# An antibody Fv against a Streptomyces DUF6415 protein

The binder covers a largely helical surface of the target, a DUF6415 family natural product biosynthesis protein from Streptomyces. The helices present leucines, a tryptophan and several acidic side chains, and a loop between them adds a lysine, a tyrosine and an arginine.

Target sequence: MEQETGTGSVDSLLGEAFDAGRQHVPHERFVDLDKLLREEIDRLVPMVEQLAGSSSIKYRSREWYACDNALLSADYAKSFRLPDFGPTACALQVAELARRIRELQKVLREVGGVQP

Starting design: VH: QVQLVESGGGVVQPGRSLRLSCAASGFPIYKIHMHWVRQAPGKGLEWVALIRRYTNSAYYSDSVKGRFTISRDNSKNTLYLQLKSLRPDDTAVYYCVGSVRVGYGDYLIHWGQGTLVTVSS VL: DIQMTQSPSSLSASIGDRVTITCRASRHVDNSANWYQHKPGRAPKLLIYEAKTLEAGVPSRFSGSGSGTDFTFTISSLQPEDFATYYCQQIEHSDDAFGGGTKVDIK

This is the structural model for those sequences.
Amino acid sequence: MEQETGTGSVDSLLGEAFDAGRQHVPHERFVDLDKLLREEIDRLVPMVEQLAGSSSIKYRSREWYACDNALLSADYAKSFRLPDFGPTACALQVAELARRIRELQKVLREVGGVQP
Amino acid sequence: QVQLVESGGGVVQPGRSLRLSCAASGFPIYKIHMHWVRQAPGKGLEWVALIRRYTNSAYYSDSVKGRFTISRDNSKNTLYLQLKSLRPDDTAVYYCVGSVRVGYGDYLIHWGQGTLVTVSS
Amino acid sequence: DIQMTQSPSSLSASIGDRVTITCRASRHVDNSANWYQHKPGRAPKLLIYEAKTLEAGVPSRFSGSGSGTDFTFTISSLQPEDFATYYCQQIEHSDDAFGGGTKVDIK
Repeated sequence: MEQETGTGSVDSLLGEAFDAGRQHVPHERFVDLDKLLREEIDRLVPMVEQLAGSSSIKYRSREWYACDNALLSADYAKSFRLPDFGPTACALQVAELARRIRELQKVLREVGGVQP
Repeated sequence: QVQLVESGGGVVQPGRSLRLSCAASGFPIYKIHMHWVRQAPGKGLEWVALIRRYTNSAYYSDSVKGRFTISRDNSKNTLYLQLKSLRPDDTAVYYCVGSVRVGYGDYLIHWGQGTLVTVSS
Repeated sequence: DIQMTQSPSSLSASIGDRVTITCRASRHVDNSANWYQHKPGRAPKLLIYEAKTLEAGVPSRFSGSGSGTDFTFTISSLQPEDFATYYCQQIEHSDDAFGGGTKVDIK
């Protein structure tokens, strides 16, 4: 039975994604990282969407735009698939997905007061 | 190419209801802010309503608040405006409009050709 | 809600004339003002955004200036295709209010 998620587990996932360009990472592990990172984005995106729809966020405020930026950037990052080979290109992709997770977490924390 | 085609306009009596539709193609409207803008005969443009991208949050001008409802069906890529308790001063051409973010603002870039609503007794 | 007061409501001008249109916001809107051109039977067209920036493909004879509450739109040398109604719009606050429009007619 695999352990899927937890704050410590997500922090470890992000750490691995950011370090992948400095390590020998088998392609199979890049595939696993890509999958896990996309699953975490898919978990966080509805939370940010719900926050963005909250009546407490004033129309066109900084908070209103922060939610937009995080959602637009996550959507764009997900539109690229993991390269079939090339460890440098794979490392860039997983690092980008990890950055999107950090941005979504930041919005939830700073705008919503929610611990992602 | 982005295309927006409005429909559902017509002649209705005061107090009645009407639903306008806007069929979109070329991009998913869930990812942009969608608006209704109207123009009464001989008058200027009037912003009516917005539905926020990625959400169902809606915003209305004071002139229609409580009477009109904007909504979006993502599976059909279609925007709607439900007009209730119609008045003669709601008579206008209604435009479906997509706004796109450029820099720090959102601009009304993608316009349909409009659909005419006439409210008369 | 913010009121956008646009003037004049109409003007007559000849080809080659310099045309100036003003718009005043009832509250400070920074540079969040846009200008649109609307011809009968056509959809409105964005010309200027963020008070001063020309949209792609818009001729350089069009310009905008101002910030805060007072905005100016200028056509430096009016062309036959410029006879239209022009609208300002603000997007800073709780609605996206338009000005009343300025109809530019042939003199």

The effects described here come from a model that predicts structures, and neither the structures nor the binding has been measured. Binder residues are marked VH or VL and numbered sequentially along each chain; unmarked residues belong to the target. Each round is compared with the running best, initially the starting design.

## The loop and helix contacts

Round 1 makes VH p.Tyr104Thr + VH p.Asp106Gly in CDR-H3, where the tyrosine grazes Tyr65 and the aspartate grazes Arg60. Predicted affinity is far lower, and the starting design stays. The variant has no reliable pose, so contacts cannot explain the loss, although glycine may loosen the CDR.

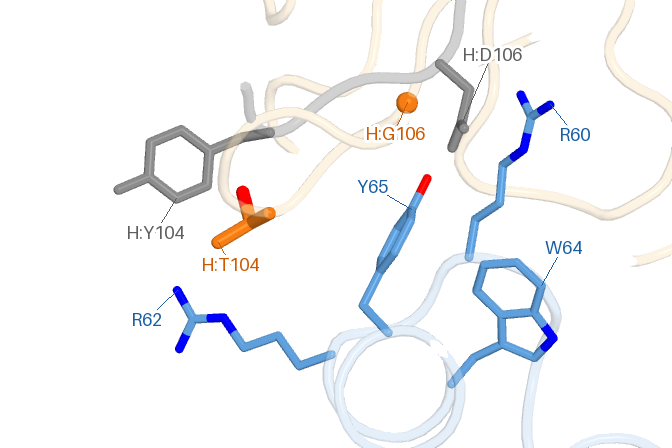
VH p.Tyr104Thr + VH p.Asp106Gly near Arg60 and Tyr65, with old side chains gray, new ones orange and target residues blue. Only one of the repeated predictions is pictured each time, with dashes for its possible hydrogen bonds; the text counts only contacts that most of the models share.

Round 2 combines VH p.Tyr54Leu + VL p.Ser94Asp. The tyrosine rests against Glu49, Leu71 and Leu72, while the serine just reaches target Tyr59. The pair is predicted to destabilize the complex and is dropped. The binder cannot be placed with confidence, leaving it unclear whether the altered packing or the added charge is responsible.

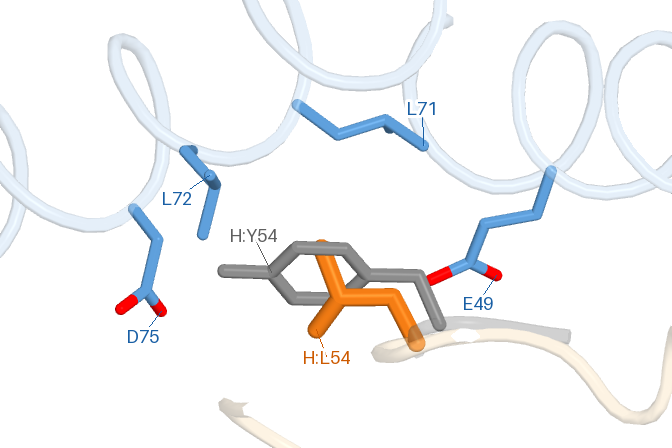
VH p.Tyr54Leu beside Glu49, Leu71, Leu72 and Asp75.

In round 3, VL p.Val29Ile + VL p.Glu92Tyr replaces a valine with no persistent target contact and a glutamate that brushes Arg60. Predicted affinity is higher, and this becomes the running best. VL Ile29 stays off the interface, and VL Tyr92 only skims target Tyr59 and Arg60. Nearby, VL Ile91 trades its backbone hydrogen bond to Arg60 for packing, VL His93 settles against Lys58, and VL Asp96 against target Tyr59. The benefit may therefore come indirectly, from a better seated CDR-L3.

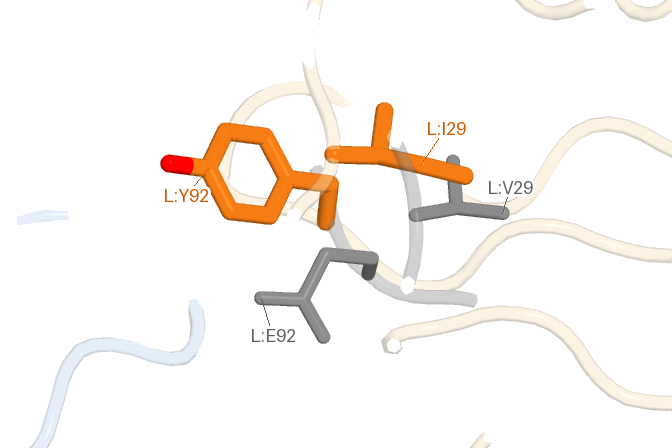
VL p.Val29Ile + VL p.Glu92Tyr, with no target residue near enough to draw.

## Around Trp64 and Asp68

Round 4 introduces VH p.His33Tyr + VH p.Ser99Glu. The histidine lies against Trp64, and the serine has no regular partner. These substitutions are predicted to stabilize the complex, and both are carried forward. VH Tyr33 contacts Trp64 and Tyr65 and hydrogen-bonds to Asp68, while VH Glu99 forms a salt bridge with Arg60. A longer aromatic side chain with a hydroxyl plausibly suits this mixed surface, as an acid suits the basic loop, but their contributions cannot be separated.

The binder also shifts. VH Tyr30 meets Leu72, and hydrogen bonds join VH Arg53 to Asn69 and the VL Tyr92 backbone to Lys58. Salt bridges from VH Lys31 to Asp75 and VH Arg53 to Asp68 disappear, as does the bond from VH Arg101 to Asn69.

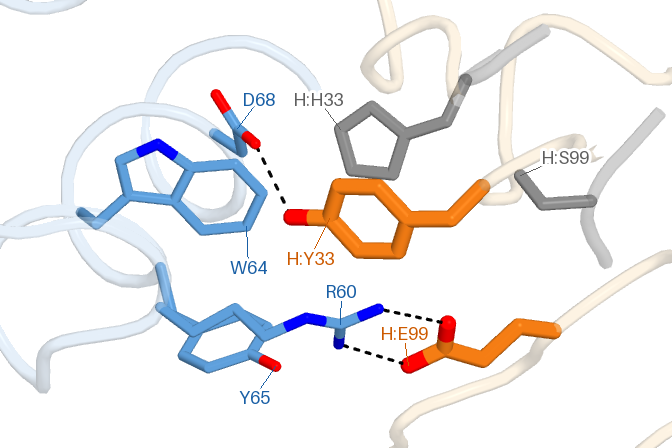
VH p.His33Tyr + VH p.Ser99Glu with Arg60, Trp64, Tyr65 and Asp68.

Round 5 tests VH p.Arg52Trp + VL p.Tyr92Glu. The arginine lies against Ala52 and Trp64, hydrogen-bonds to their backbones and pairs with Asp68; the tyrosine holds Lys58. The changes are predicted to destabilize the complex severely and are discarded. No dependable pose emerges, but tryptophan is unlikely to reproduce the arginine's polar network.

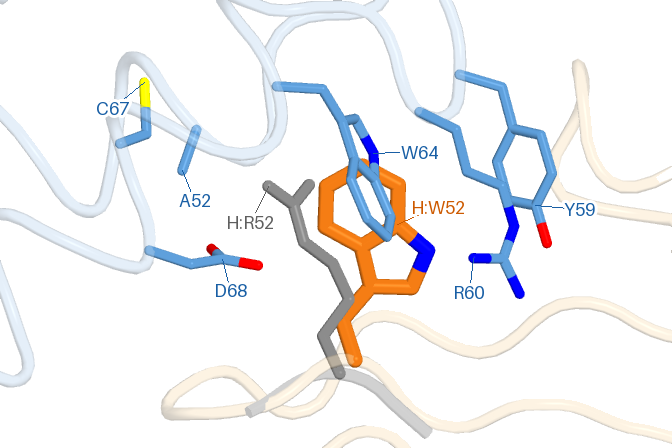
VH p.Arg52Trp laid onto the earlier pose, near Ala52, Trp64 and Asp68.

Round 6, VH p.Arg52Asn + VH p.Tyr54Thr, alters the same arginine and the tyrosine now lying across Leu71, Leu72 and Asp75. Predicted affinity is much lower, so the running best stands. The pose is again uncertain; the shorter side chains may fail to anchor CDR-H2.

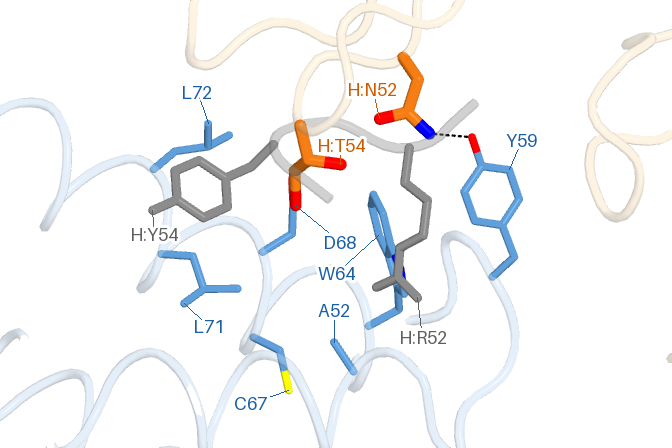
VH p.Arg52Asn + VH p.Tyr54Thr facing Ala52, Trp64, Asp68, Leu71 and Leu72.

Round 7 applies VH p.Tyr33Leu + VH p.Tyr54Thr. The first tyrosine engages Trp64, Tyr65 and Asp68, the second the leucine pair and Asp75. A large destabilization is predicted, and neither substitution is kept. VH Leu33 retains only Trp64. VH Thr54 still reaches both leucines and hydrogen-bonds to Asp68, which apparently does not make up for the two lost tyrosines.

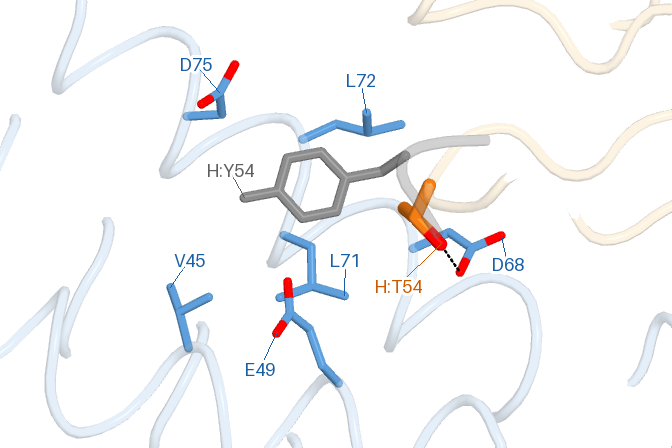
VH p.Tyr54Thr next to Asp68, Leu71 and Leu72.

In round 8, VH p.Tyr54Thr + VH p.Glu99Met changes the ring over the leucines and the acid paired with Arg60. Predicted affinity falls far below that of the running best. The threonine behaves as in round 7, VH Met99 finds no lasting contact, and VL Tyr92 loses its bond to Lys58. The missing salt bridge is a likely cost, though threonine may contribute.

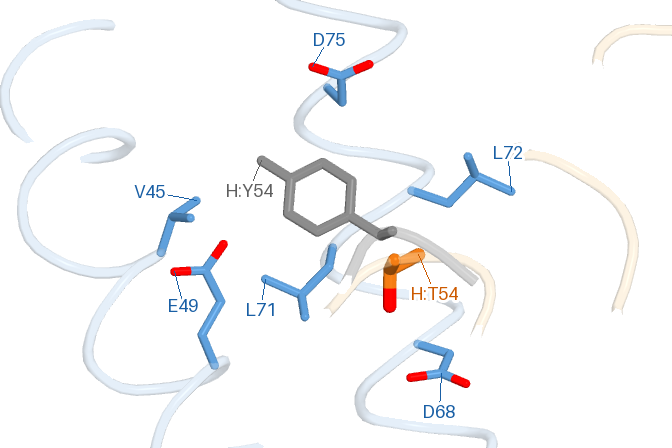
VH p.Tyr54Thr with Glu49, Asp68, Leu71, Leu72 and Asp75.

Round 9 makes VH p.Tyr33Gly + VH p.Tyr59Phe + VL p.Tyr92Asp. VH Tyr59 touches target Tyr59 and Trp64 and hydrogen-bonds to the latter; the other tyrosines engage the Trp64 patch and Lys58, respectively. The trio is predicted to destabilize the complex greatly and is set aside. VH Gly33 and VL Asp92 disengage, and VH Phe59, lacking the hydroxyl, keeps only target Tyr59. The binder moves, and VH Arg52 loses its packing with Ala52 and its bond to the Trp64 backbone. Together, these tyrosines may help position that arginine.

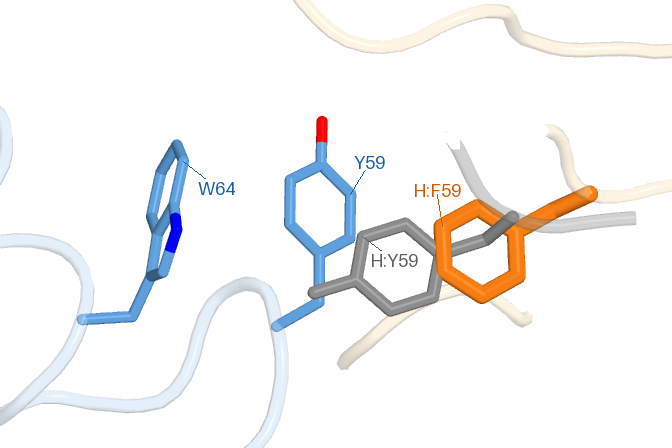
VH p.Tyr59Phe beside target Tyr59 and Trp64.

## CDR-H1 and CDR-H2 along the helices

Round 10 brings VH p.Tyr54Val + VH p.Ser57Ile + VL p.Asn31Ser. Only the tyrosine has consistent contacts, with Leu71, Leu72 and Asp75. Predicted affinity is higher, and all three substitutions enter the running best. VH Val54 still covers both leucines, VH Ile57 gains contact with Ala52, and VL Ser31 remains unengaged. Branched hydrocarbons plausibly suit these nonpolar spots, although no single substitution can take the credit.

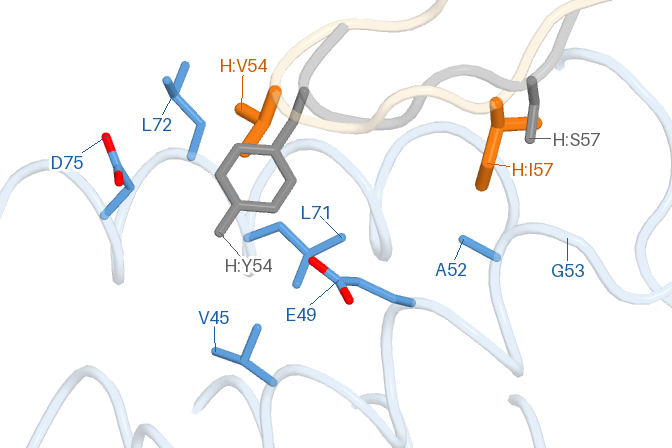
VH p.Tyr54Val + VH p.Ser57Ile near Ala52, Gly53, Leu71 and Leu72.

Round 11 tries VH p.Tyr30Trp + VH p.Arg52Ser, replacing a tyrosine against Leu72 and the arginine linking Ala52, Trp64 and Asp68. Predicted affinity is far lower, and the variant is dropped. VH Trp30 merely skims Leu72 and Asp75, and VH Ser52 hardly reaches Asp68. VH Arg53 takes over the Asp68 salt bridge, which suggests that charge pairing alone cannot replace VH Arg52.

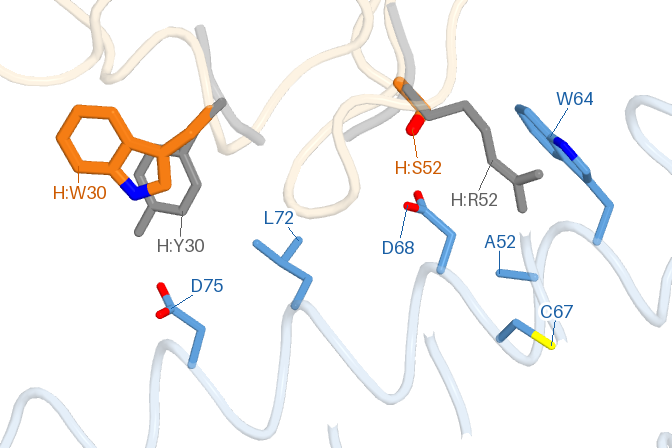
VH p.Tyr30Trp + VH p.Arg52Ser with Ala52, Trp64, Asp68, Leu72 and Asp75.

Round 12, VH p.Arg52Asn + VH p.Tyr104Gly, changes that linking arginine along with a tyrosine that now lacks a stable contact. The pair is predicted to destabilize the complex strongly and is not retained. VH Asn52 touches only Trp64, VH Gly104 has no partner, and VH Arg53 again pairs with Asp68. Asparagine seems too short to span the helices, though glycine could also unsettle CDR-H3.

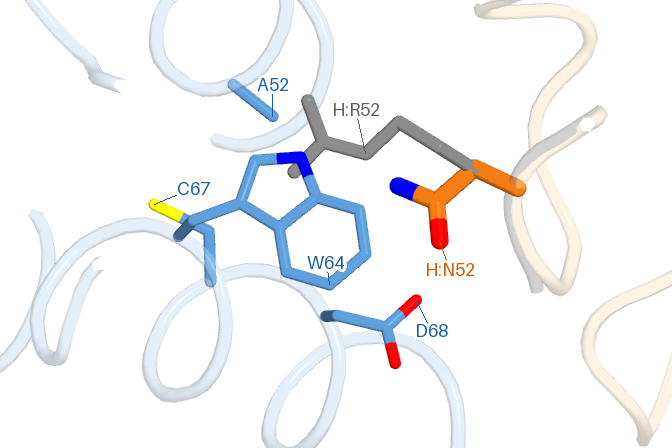
VH p.Arg52Asn among Ala52, Trp64, Cys67 and Asp68.

## The Lys58 to Arg60 loop and neighboring helices

Round 13 combines VH p.Leu50Trp + VL p.Tyr92Asp + VL p.His93Met. The leucine sits against target Tyr59, the tyrosine holds Lys58, and the histidine brushes target Tyr59. With predicted affinity much lower, the running best remains. There is no trustworthy pose to inspect; crowding by tryptophan and loss of the Lys58 contact are both possible causes.

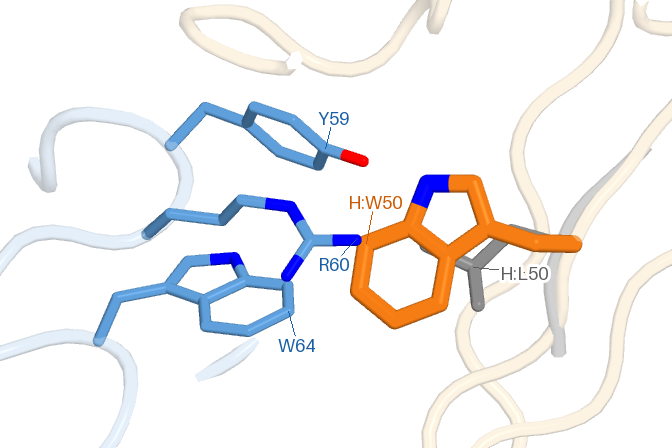
VH p.Leu50Trp laid onto the earlier pose, beside target Tyr59, Arg60 and Trp64.

Round 14 makes VH p.Lys31Tyr + VL p.Ile91Val + VL p.Asp96Leu. The lysine contacts Leu72 and the isoleucine Arg60, while the aspartate hydrogen-bonds to target Tyr59 and pairs with Arg60. This set is predicted to destabilize the complex and is left behind. VH Tyr31 preserves the Leu72 contact, but VL Val91 only grazes the loop, VL Leu96 keeps just the packing with target Tyr59, and the Lys58 hydrogen bond is lost. A poorer polar match to the loop is the likely cause.

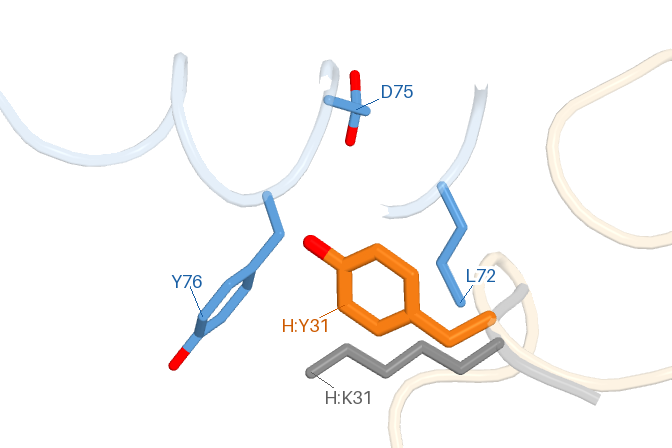
VH p.Lys31Tyr near Leu72, Asp75 and Tyr76.

In round 15, VH p.Tyr30Arg + VH p.Asn56Ser replaces the tyrosine against Leu72 and an asparagine without a steady partner. Predicted affinity is essentially unchanged, so the running best stays. VH Arg30 forms a salt bridge with Asp75, and VH Ser56 remains free. The new ion pair may roughly offset the lost packing.

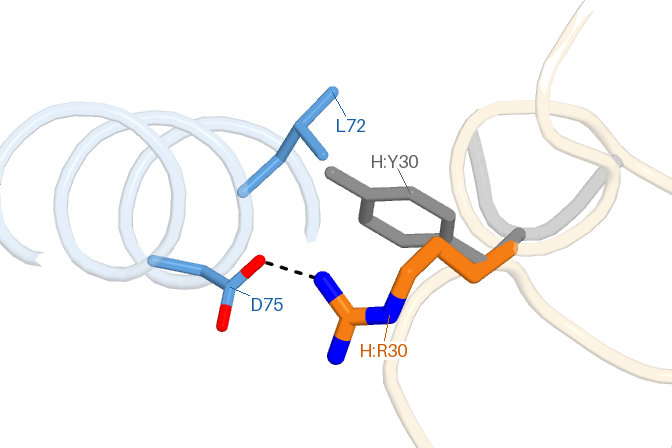
VH p.Tyr30Arg beside Leu72 and Asp75.

Round 16 pairs VH p.Arg52Asn + VL p.His93Glu. The arginine engages Ala52, Trp64 and Asp68, and the histidine lightly touches target Tyr59. The complex is predicted to be far less stable, and both substitutions are discarded. VH Asn52 has no lasting contact, and VL Glu93 only brushes the loop. VH Ile57 leaves Ala52 and VL Tyr92 loses its Lys58 bond, suggesting a wider loosening that VH Arg53, again paired with Asp68, cannot repair.

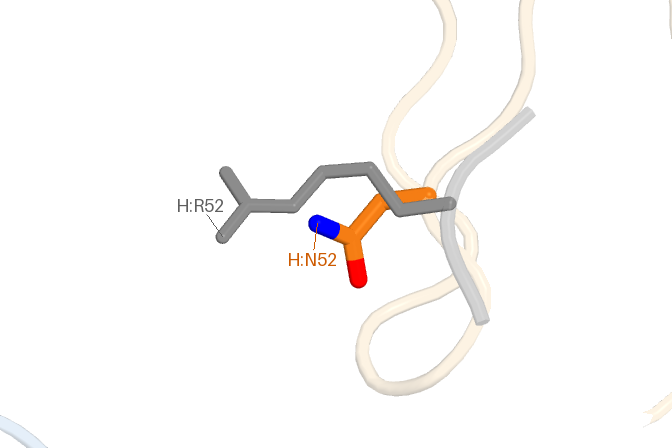
VH p.Arg52Asn with the old binder laid onto the new pose and no target residue within drawing range.

Round 17 tests VH p.Tyr30Ile + VH p.Tyr59Ser + VL p.His93Leu. The first tyrosine contacts Leu72, the second target Tyr59 and Trp64, and the histidine skims target Tyr59. Predicted affinity is lower, and the variant is not kept. All three new side chains make only glancing contacts, while VL Tyr92 loses its Lys58 bond and VL Ser94 its packing with target Tyr59. Reduced aromatic coverage probably contributes.

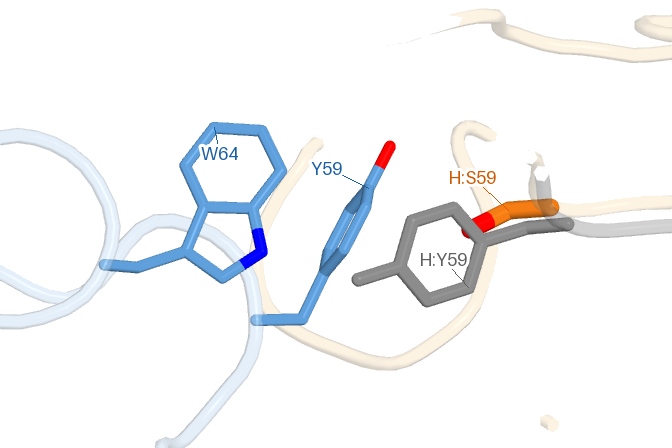
VH p.Tyr59Ser next to target Tyr59 and Trp64.

## The whole interface

The best design overall comes from round 10, with predicted affinity far higher than at the start. It carries VH p.His33Tyr + VH p.Tyr54Val + VH p.Ser57Ile + VH p.Ser99Glu + VL p.Val29Ile + VL p.Asn31Ser + VL p.Glu92Tyr.

Final design: VH: QVQLVESGGGVVQPGRSLRLSCAASGFPIYKIYMHWVRQAPGKGLEWVALIRRVTNIAYYSDSVKGRFTISRDNSKNTLYLQLKSLRPDDTAVYYCVGEVRVGYGDYLIHWGQGTLVTVSS VL: DIQMTQSPSSLSASIGDRVTITCRASRHIDSSANWYQHKPGRAPKLLIYEAKTLEAGVPSRFSGSGSGTDFTFTISSLQPEDFATYYCQQIYHSDDAFGGGTKVDIK

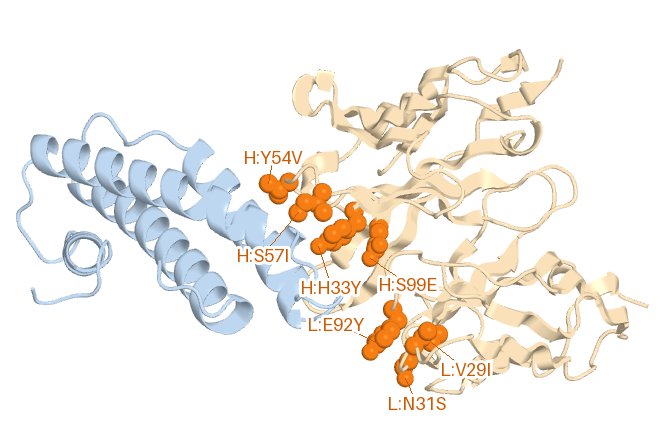
The final complex, with the target pale blue, the binder pale orange and side chains that differ from the start as orange spheres.

Every round changes several residues, so preferences at single positions are inferences. At the center, the predictions favor arginine at VH 52, long enough to link the Ala52 and Trp64 backbones with Asp68. They also favor tyrosines at VH 33 and VH 59, combining aromatic packing with hydrogen bonds. Nonpolar side chains, valine at VH 54 and isoleucine at VH 57, suit the leucine pair and Ala52. The target loop appears to want acids at VH 99 and VL 96 for Arg60, and tyrosine at VL 92 for Lys58. VH 30 seems to accept either tyrosine or arginine.

The predictions disfavor combinations that replace VH Arg52, strip the central tyrosines, neutralize the acids facing Arg60, or place polar threonine at VH 54 or bulky tryptophan at VH 50.